Designing an antibody Fv against a bacterial FeoA domain protein

The target is a bacterial FeoA domain protein: MKLTDSTADMQGRILSVGGDDHFMNRITSIGITEGTAFQTVRNDRKMPVLIYLRETLISLNRADAERIEVEAV

The starting Fv, with its heavy chain (HC) and light chain (LC) each numbered sequentially: VH: QVQLVQSGAEVKKPGASVKVSCKASGYTSTNSAMHWVRQAPGQGLEWMGYILPIVGYAKYAQNFQDRVTMTRDTSISTAYMELSRLRSDDTAVYYCARLEIISPDGLRDYWGQGTTVTVSS VL: DIVMSQSPSSLSASVGDRVTITCKSSQSIFIDAFGKTLLAWYQQKPGKSPKLLIYWASRLESGVPDRFSGSGSGTDFTLTISSLQPEDFATYYCQQHDLYWTFGQGTKLEIK

Structure prediction before any mutation:
Amino acid sequence: MKLTDSTADMQGRILSVGGDDHFMNRITSIGITEGTAFQTVRNDRKMPVLIYLRETLISLNRADAERIEVEAV
Amino acid sequence: QVQLVQSGAEVKKPGASVKVSCKASGYTSTNSAMHWVRQAPGQGLEWMGYILPIVGYAKYAQNFQDRVTMTRDTSISTAYMELSRLRSDDTAVYYCARLEIISPDGLRDYWGQGTTVTVSS
Amino acid sequence: DIVMSQSPSSLSASVGDRVTITCKSSQSIFIDAFGKTLLAWYQQKPGKSPKLLIYWASRLESGVPDRFSGSGSGTDFTLTISSLQPEDFATYYCQQHDLYWTFGQGTKLEIK
């Protein structure tokens, strides 16, 4: 599923990150890579997706979150 | 410098609730989770859950899910942990704690001084 | 769901001894996007809060003596004290902190 399909309170794992090298570098710089565990904190329609990982809260715009494949764990 | 200062010791009867406070002073990231950890006498450290203070989202360890509530008041930089339906085996020291990434190569821990909760008849 | 198992649960040693404490996880400890293994070691003295010694498996926290070292990867981790000092009498905990926290059961170190 895509990260934008996740629901609040879902614990997941990053399966893959789509996009070009520029996008991949930006996503990796905020701590997201294949295998990263995360908690979806908030996913309201037309709002950024909020996730928790590496002891911190991260905000992703929906376009970026749409490129991230995840699985529930 | 950052300090986590907890509320004082509590003596409770079985069936009651306890609410422990943890005030953060100094500069610390509000995007970082505040965790709660307890330790029964002579026992190890037991993780209870965390709260994300900036948004109020909380996640609880499974064995506490039905009895614990974690909240915060951002206006006074204070996190709270409430444990309900107390029983004698809830007698423990309760800690608030935070792990904070302070640089690409640095991690720092912050611990409250602990709050002793005694549950006795 | 990850379980952290420490061994031994207790030991006695003399000042100057080399001490090794092991920590095994039920699952491989994730290495984050920055190459950091989310595994830590804490020291706790009686009546005190825990104190971080080692983070990311092998990094010494500021102010921790260099007789302490951490190593390991995957599921197997060790804490080593190269020359035991009287102030090292304490209980030691390993911790994984990938998303949630899991502590090992602790290792109580007694000085003879």

All structures and changes in binding described here are computed predictions, unconfirmed by measurement.

Q: Is the interaction with the target likely to be reinforced by HC Ile102Leu, LC Asp32Ser and LC Phe34Asp?

A: Yes, it is predicted to be reinforced, and this design becomes the incumbent, the basis for further substitutions. The salt bridge to target Arg54 passes from LC Asp32 to the new LC Asp34, which replaces a phenylalanine lying against target Ser29, Gly31 and Arg54. LC Ser32 only grazes the target, and HC position 102 makes no lasting contact either way. Some contacts disappear, including a backbone hydrogen bond from HC Ala33 to target Glu55. The acid may be better placed at its new position, though no substitution is tested alone.

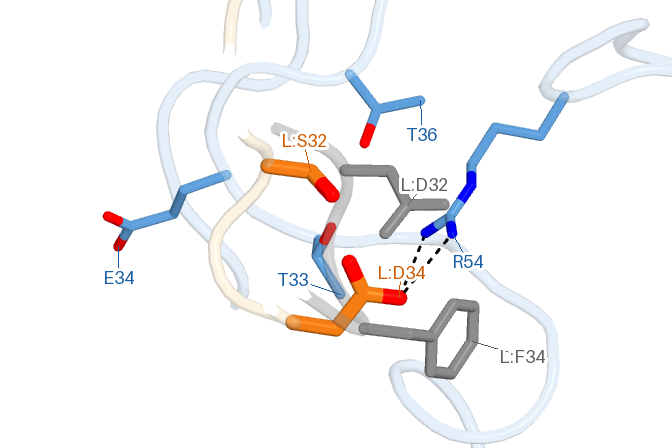
LC Phe34Asp and Asp32Ser near target Thr33, Glu34 and Arg54, with old side chains overlaid in gray, new ones in orange and target residues in blue. Here and below, any dashes link polar atoms that lie close in one sampled model; the text counts only contacts that most of the models share.

Q: Do LC Phe30Leu, Asp34Glu and Arg59Lys make the binder–target association less stable?

A: Yes, the modelled association becomes far less stable, so the incumbent stays. LC Glu34 keeps the salt bridge to target Arg54, LC Leu30 rests on target Gly35, which phenylalanine only brushes, and LC position 59 has no persistent contact before or after. These contacts do not explain the loss.

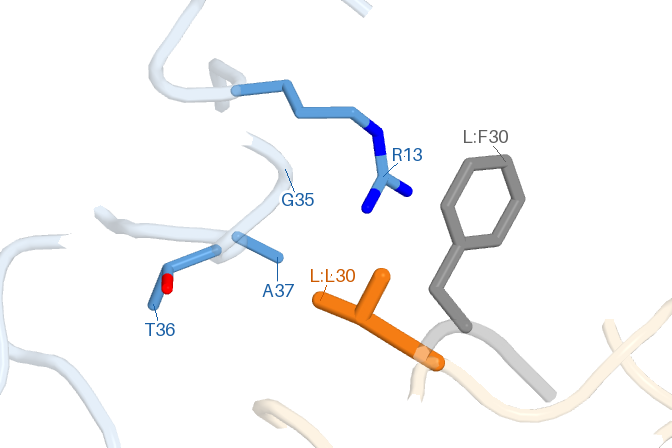
LC Phe30Leu beside target Arg13, Gly35, Thr36 and Ala37.

Q: If HC Leu99Phe, LC Ser32Gly and LC Leu99Ile went into the binder, would the complex be more or less stable?

A: Much less stable, by prediction, and the substitutions are dropped. No reliable bound arrangement emerges. In the incumbent, LC Leu99 nestles among target Gln11, Ala37, Phe38, Gln39 and Tyr52, while HC Leu99 lies against target Glu55. Isoleucine branches closer to the backbone and phenylalanine is bulkier, so either might fit poorly, and glycine could loosen the first LC loop.

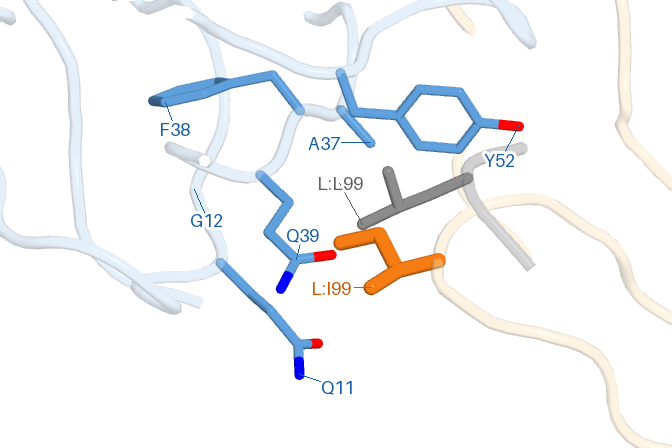
LC Leu99Ile among target Gln11, Ala37, Phe38, Gln39 and Tyr52.

Q: Are HC Tyr50Trp, Leu52Trp and Tyr57Thr likely to reinforce the interaction?

A: No, they are expected to undermine it severely, and the incumbent stands. HC Trp50 still meets target Tyr52, and HC Trp52 extends the leucine's reach to target Gln39, Val41 and Leu57. However, the short HC Thr57 lacks the tyrosine's hydrogen bonds to target Asp9 and Gln39, and HC His35 loses its bond to target Glu55. Extra aromatic surface apparently fails to make up for those polar contacts.

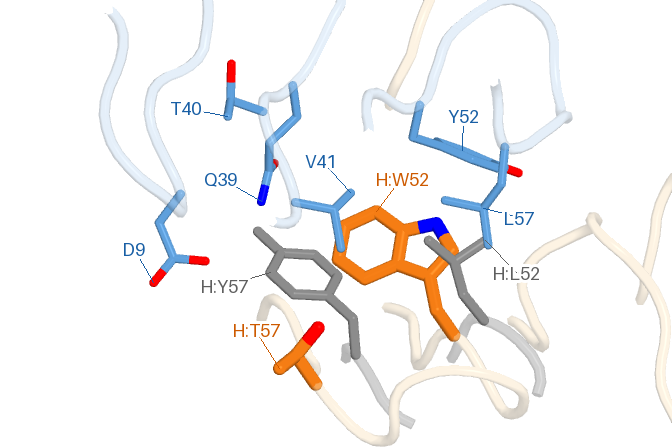
HC Leu52Trp and Tyr57Thr with target Asp9, Gln39, Val41, Tyr52 and Leu57.

Q: Do HC Tyr50Phe, HC Tyr57Asn and LC Leu99Ser make the association less stable?

A: Yes, its computed stability falls sharply, and nothing is kept. The variant cannot be placed on the target with confidence, leaving only the old contacts as a guide. HC Asn57 is probably too short to reach target Asp9 and Gln39 as tyrosine does, and a small, polar LC Ser99 would cover less of the patch around target Phe38.

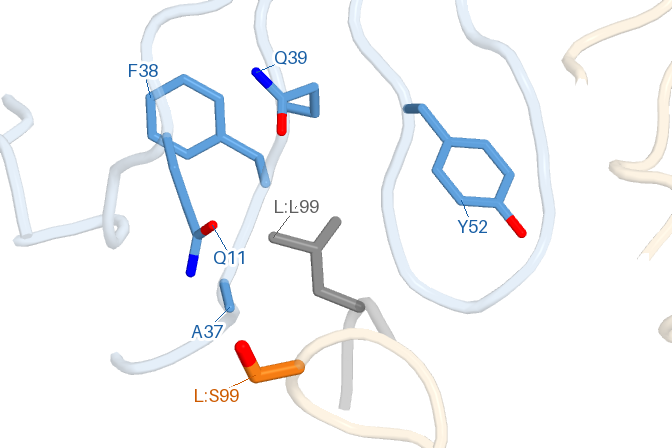
LC Leu99Ser, overlaid on the incumbent's pose, near target Ala37, Phe38 and Tyr52.

Q: With HC Ala33Tyr, HC Leu99His and LC Tyr100Gln, would the complex be more or less stable?

A: Far less stable in the prediction, so the incumbent remains. How this variant would sit is uncertain. HC Ala33 lies directly against target Tyr52, where a large ring may not fit, and histidine changes both shape and polarity beside target Glu55. The original LC Tyr100 only skims target Gln11, so it has little direct contact to lose.

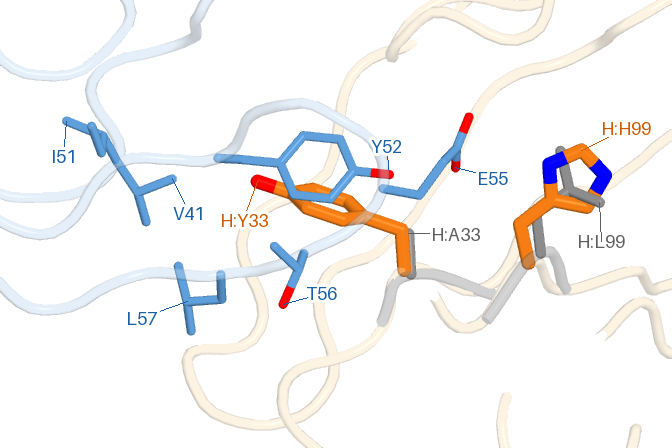
HC Ala33Tyr and Leu99His, overlaid on the incumbent's pose, near target Tyr52, Glu55 and Leu57.

Q: Is the interaction likely to be reinforced by HC Leu99Lys, LC Ser32Thr and LC Leu99Gln?

A: No, it is predicted to be greatly undermined, and the set is discarded. HC Lys99 lies against target Glu55 as leucine does, without gaining a salt bridge, and LC Thr32 settles against target Arg54. LC Gln99 hydrogen-bonds to the backbone of target Tyr52 but gives up packing against that residue and target Gln11 and Gln39. Burying polar groups in place of leucines may cost more than the new contacts repay.

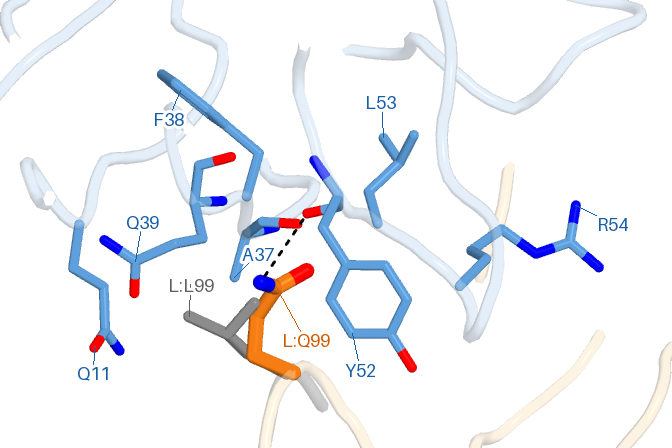
LC Leu99Gln with target Gln11, Ala37, Phe38, Gln39 and Tyr52.

Q: Do HC Leu52Val, HC Lys59Arg and LC Asp34Glu make the association less stable?

A: Yes, much less stable as modelled, and the incumbent is unchanged. Where lysine makes only glancing contact, HC Arg59 forms a salt bridge with target Asp9 and hydrogen bonds to target Gln11 and Gln39. HC Val52 still touches target Tyr52, and LC Glu34 still pairs with target Arg54. LC His97, however, loses its hydrogen bond to target Glu55. That loss or the longer acid may matter, but the contacts offer no clear explanation.

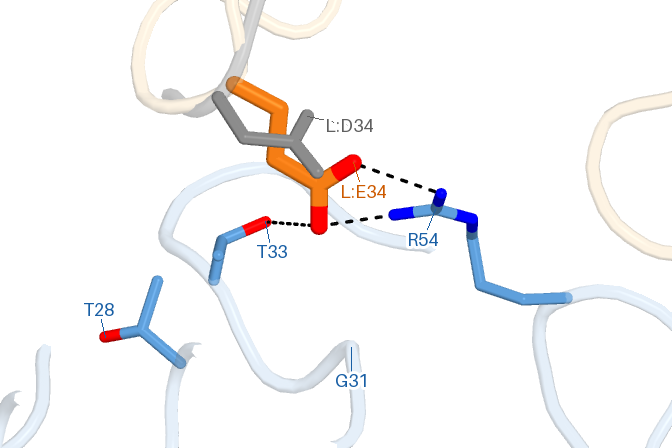
LC Asp34Glu beside target Thr28, Gly31, Thr33 and Arg54.

Q: If HC Ala33Leu, HC Lys59Ala and LC Asp98Lys went in, would the complex be more or less stable?

A: It is computed to be far less stable, and none is carried forward. There is no dependable model of this complex. In the incumbent, LC Asp98 forms a salt bridge with target Arg13, so lysine could turn attraction into repulsion. HC Leu33 may also crowd target Tyr52, while HC Ala59 removes a positive charge near target Asp9.

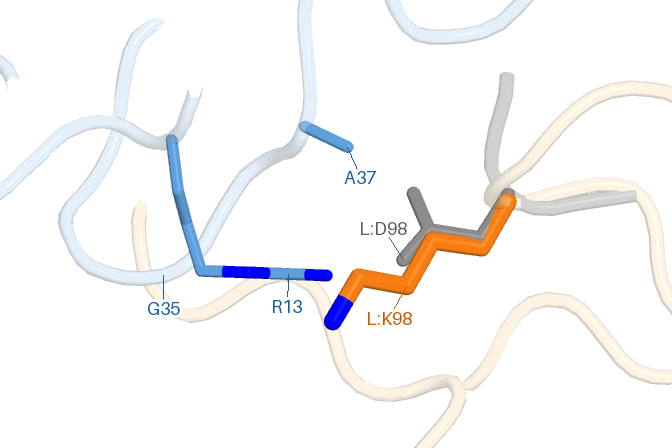
LC Asp98Lys, overlaid on the incumbent's pose, near target Arg13, Gly35 and Ala37.

Q: Are LC Ser32Met, Asp34Ala and Leu38Ile likely to reinforce the interaction?

A: No, the predicted interaction is much weaker, and the incumbent holds. All three original residues sit near target Arg54, and alanine cannot supply the salt bridge that LC Asp34 makes there. The missing charge is a plausible cause, although the variant's placement is too uncertain to show it.

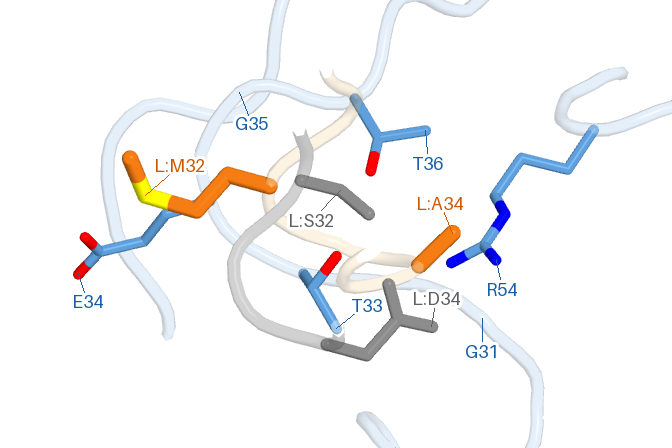
LC Ser32Met and Asp34Ala, overlaid on the incumbent's pose, near target Thr33, Glu34 and Arg54.

Q: Do HC Ser32Arg, LC His97Tyr and LC Leu99Tyr make the association less stable?

A: Yes, a large drop in stability is predicted, and they are set aside. The bound geometry is unresolved, but every substitution adds bulk. HC Ser32 borders target Glu55, LC His97 hydrogen-bonds to it, and LC Leu99 fits against target Phe38 and Tyr52. Larger side chains may hold these surfaces apart.

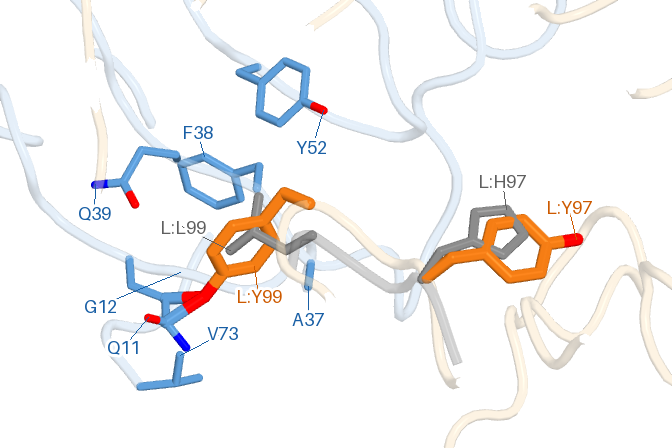
LC Leu99Tyr and His97Tyr with target Gln11, Ala37, Phe38 and Tyr52.

Q: Would HC Asn31Trp, LC His97Arg and LC Trp101Asn leave the complex more or less stable?

A: Much less stable, according to the computation, so the incumbent continues. No trustworthy pose is found. LC His97 and Trp101 both hydrogen-bond to target Glu55, and such bonds depend on distance and direction, which arginine may miss despite its complementary charge. A bulky HC Trp31 might also disturb the backbone pairing between that position and target Leu57.

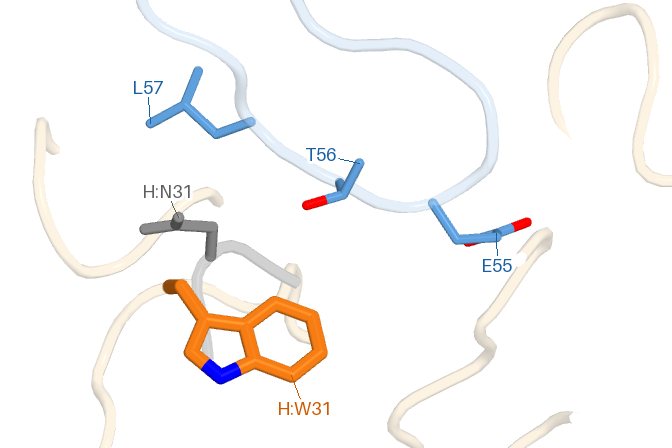
HC Asn31Trp, overlaid on the incumbent's pose, near target Glu55, Thr56 and Leu57.

Q: Is the interaction likely to be reinforced by HC Ala33Trp, LC Ser32Asn and LC Asp34Gln?

A: No, it is expected to be badly undermined, and the variant is dropped. The binder sits differently on the target. HC Trp33 meets target Ala37 instead of Tyr52, LC Asn32 bonds to the backbone of target Arg54 and Glu55, and neutral LC Gln34 rests on target Thr56, its salt bridge gone. Added bulk and lost charge may together disfavor the earlier arrangement.

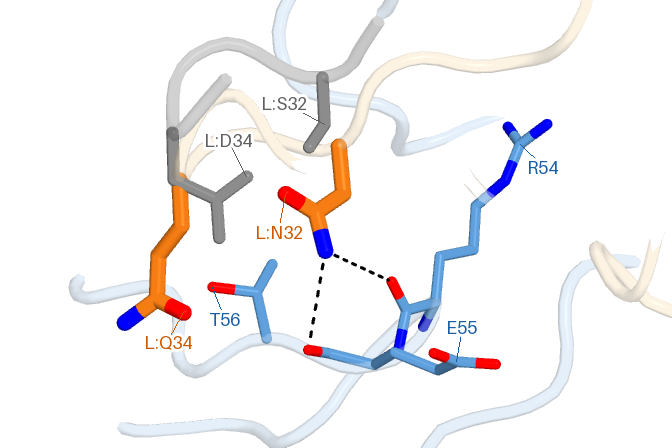
LC Ser32Asn and Asp34Gln, with the old binder overlaid, near target Arg54, Glu55 and Thr56.

Q: Do HC Leu99Tyr, LC Asp34Leu and LC His97Asn make the association less stable?

A: Yes, the modelled association is far less stable, and the incumbent is retained. This trial yields no convincing bound structure. Leucine cannot pair with the charge of target Arg54, and the other substitutions alter both packing and hydrogen bonding around target Glu55, so either site could be responsible.

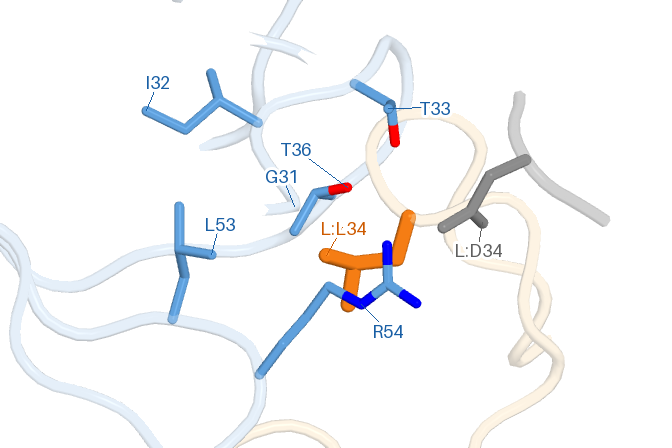
LC Asp34Leu, overlaid on the incumbent's pose, near target Gly31, Thr33 and Arg54.

Q: If HC Leu107Val, LC Phe30Leu and LC Ala33Gly went in, would the complex be more or less stable?

A: More stable, by prediction, and all three pass into the new incumbent. LC Gly33 keeps alanine's backbone hydrogen bond with target Glu34. LC Leu30 gives up faint contacts with target Arg13 and Gly35, and HC position 107 has no lasting contact in either form. The gains appear elsewhere, as HC Ile101 meets target Glu55 and LC Ile31 meets target Thr36 and Arg54. Smaller side chains may let the loops settle closer. LC Phe30Leu also features in the second trial's predicted loss, so it is no guarantee of improvement.

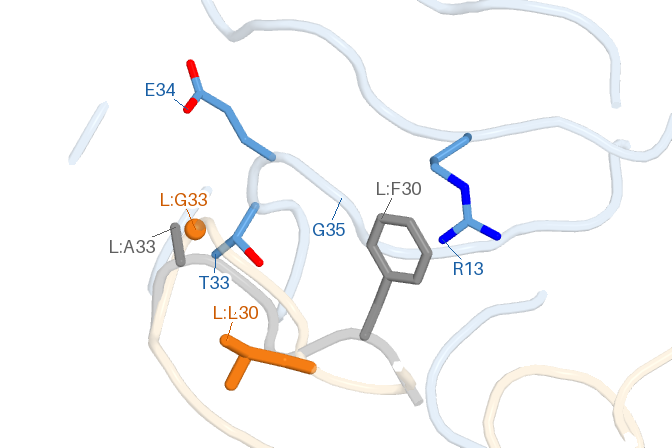
LC Ala33Gly and Phe30Leu beside target Arg13, Thr33, Glu34 and Gly35.

Q: Are HC Ile54Glu, LC Asp34Leu and LC Lys36Ile likely to reinforce the interaction?

A: No, they are predicted to undermine it heavily, and the incumbent stays. LC Ile36 removes a positive charge close to target Arg54, but LC Leu34 merely leans on that arginine, with no salt bridge. HC Glu54 keeps the contact with target Leu57 while setting a charge against a hydrophobic side chain. These costs probably outweigh any relief from repulsion.

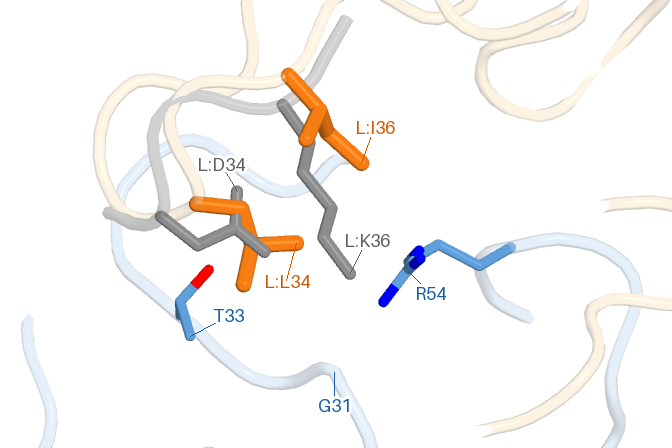
LC Asp34Leu and Lys36Ile with target Gly31, Thr33 and Arg54.

Q: Do HC His35Leu, HC Lys59Asn and LC Lys36Glu make the association less stable?

A: Yes, computed stability drops steeply, and none is adopted. The variant's position on the target is uncertain. LC Glu36 could in principle attract target Arg54, but HC Leu35 cannot reproduce histidine's hydrogen bond to target Glu55, and HC Asn59 lacks the charge for the incumbent's salt bridge to target Asp9. Those losses may dominate.

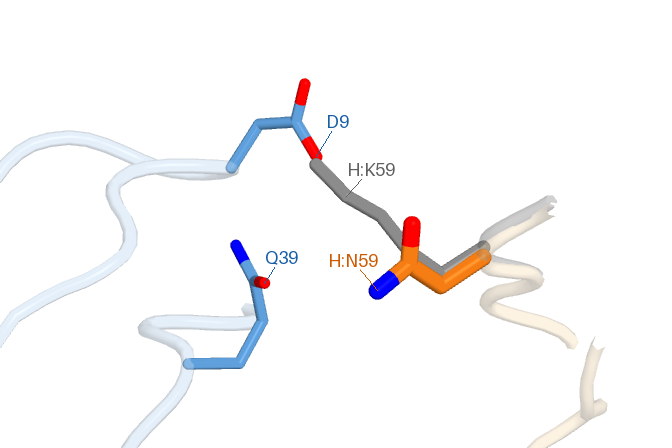
HC Lys59Asn, overlaid on the incumbent's pose, near target Asp9 and Gln39.

The best design overall carries HC Ile102Leu and Leu107Val with LC Phe30Leu, Asp32Ser, Ala33Gly and Phe34Asp. Its interface is modelled with confidence, and it is predicted to bind far better than the starting Fv: VH: QVQLVQSGAEVKKPGASVKVSCKASGYTSTNSAMHWVRQAPGQGLEWMGYILPIVGYAKYAQNFQDRVTMTRDTSISTAYMELSRLRSDDTAVYYCARLEILSPDGVRDYWGQGTTVTVSS VL: DIVMSQSPSSLSASVGDRVTITCKSSQSILISGDGKTLLAWYQQKPGKSPKLLIYWASRLESGVPDRFSGSGSGTDFTLTISSLQPEDFATYYCQQHDLYWTFGQGTKLEIK

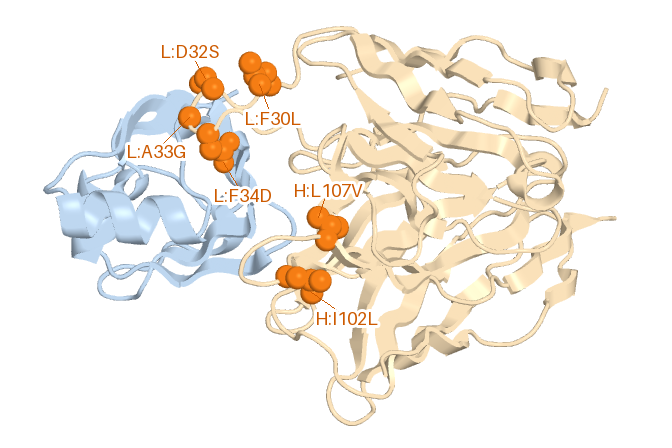
The final complex, with the target in pale blue, the binder in pale orange and the substituted side chains as orange spheres.

For this target, the predictions favor a binder that meets both charges of the Arg54–Glu55 loop. Target Arg54 pairs with a short acid, LC Asp34. Target Glu55 takes hydrogen bonds from HC His35, LC His97 and LC Trp101, with aliphatic HC Leu99 and Ile101 alongside. Small residues, LC Ser32 and Gly33, bond to the backbone of target Glu34, while LC Ile31 adds packing nearby.

On the target's strands, the favored design places LC Leu99 against target Ala37, Phe38 and Tyr52, and surrounds that tyrosine with a small HC Ala33, an aromatic HC Tyr50 and an aliphatic HC Leu52. Target Leu57 receives hydrophobic cover from HC Ile54 and Val55 and a backbone bond from HC Asn31. The long, polar-tipped HC Tyr57 and Lys59 reach target Asp9 and Gln39.

The predictions argue against adding bulk at HC position 33, replacing Leu99 in either chain, lengthening or neutralizing LC Asp34, and disturbing the hydrogen bonds to target Glu55, even in exchange for new contacts. Because the substitutions come in groups, each of these preferences remains an inference.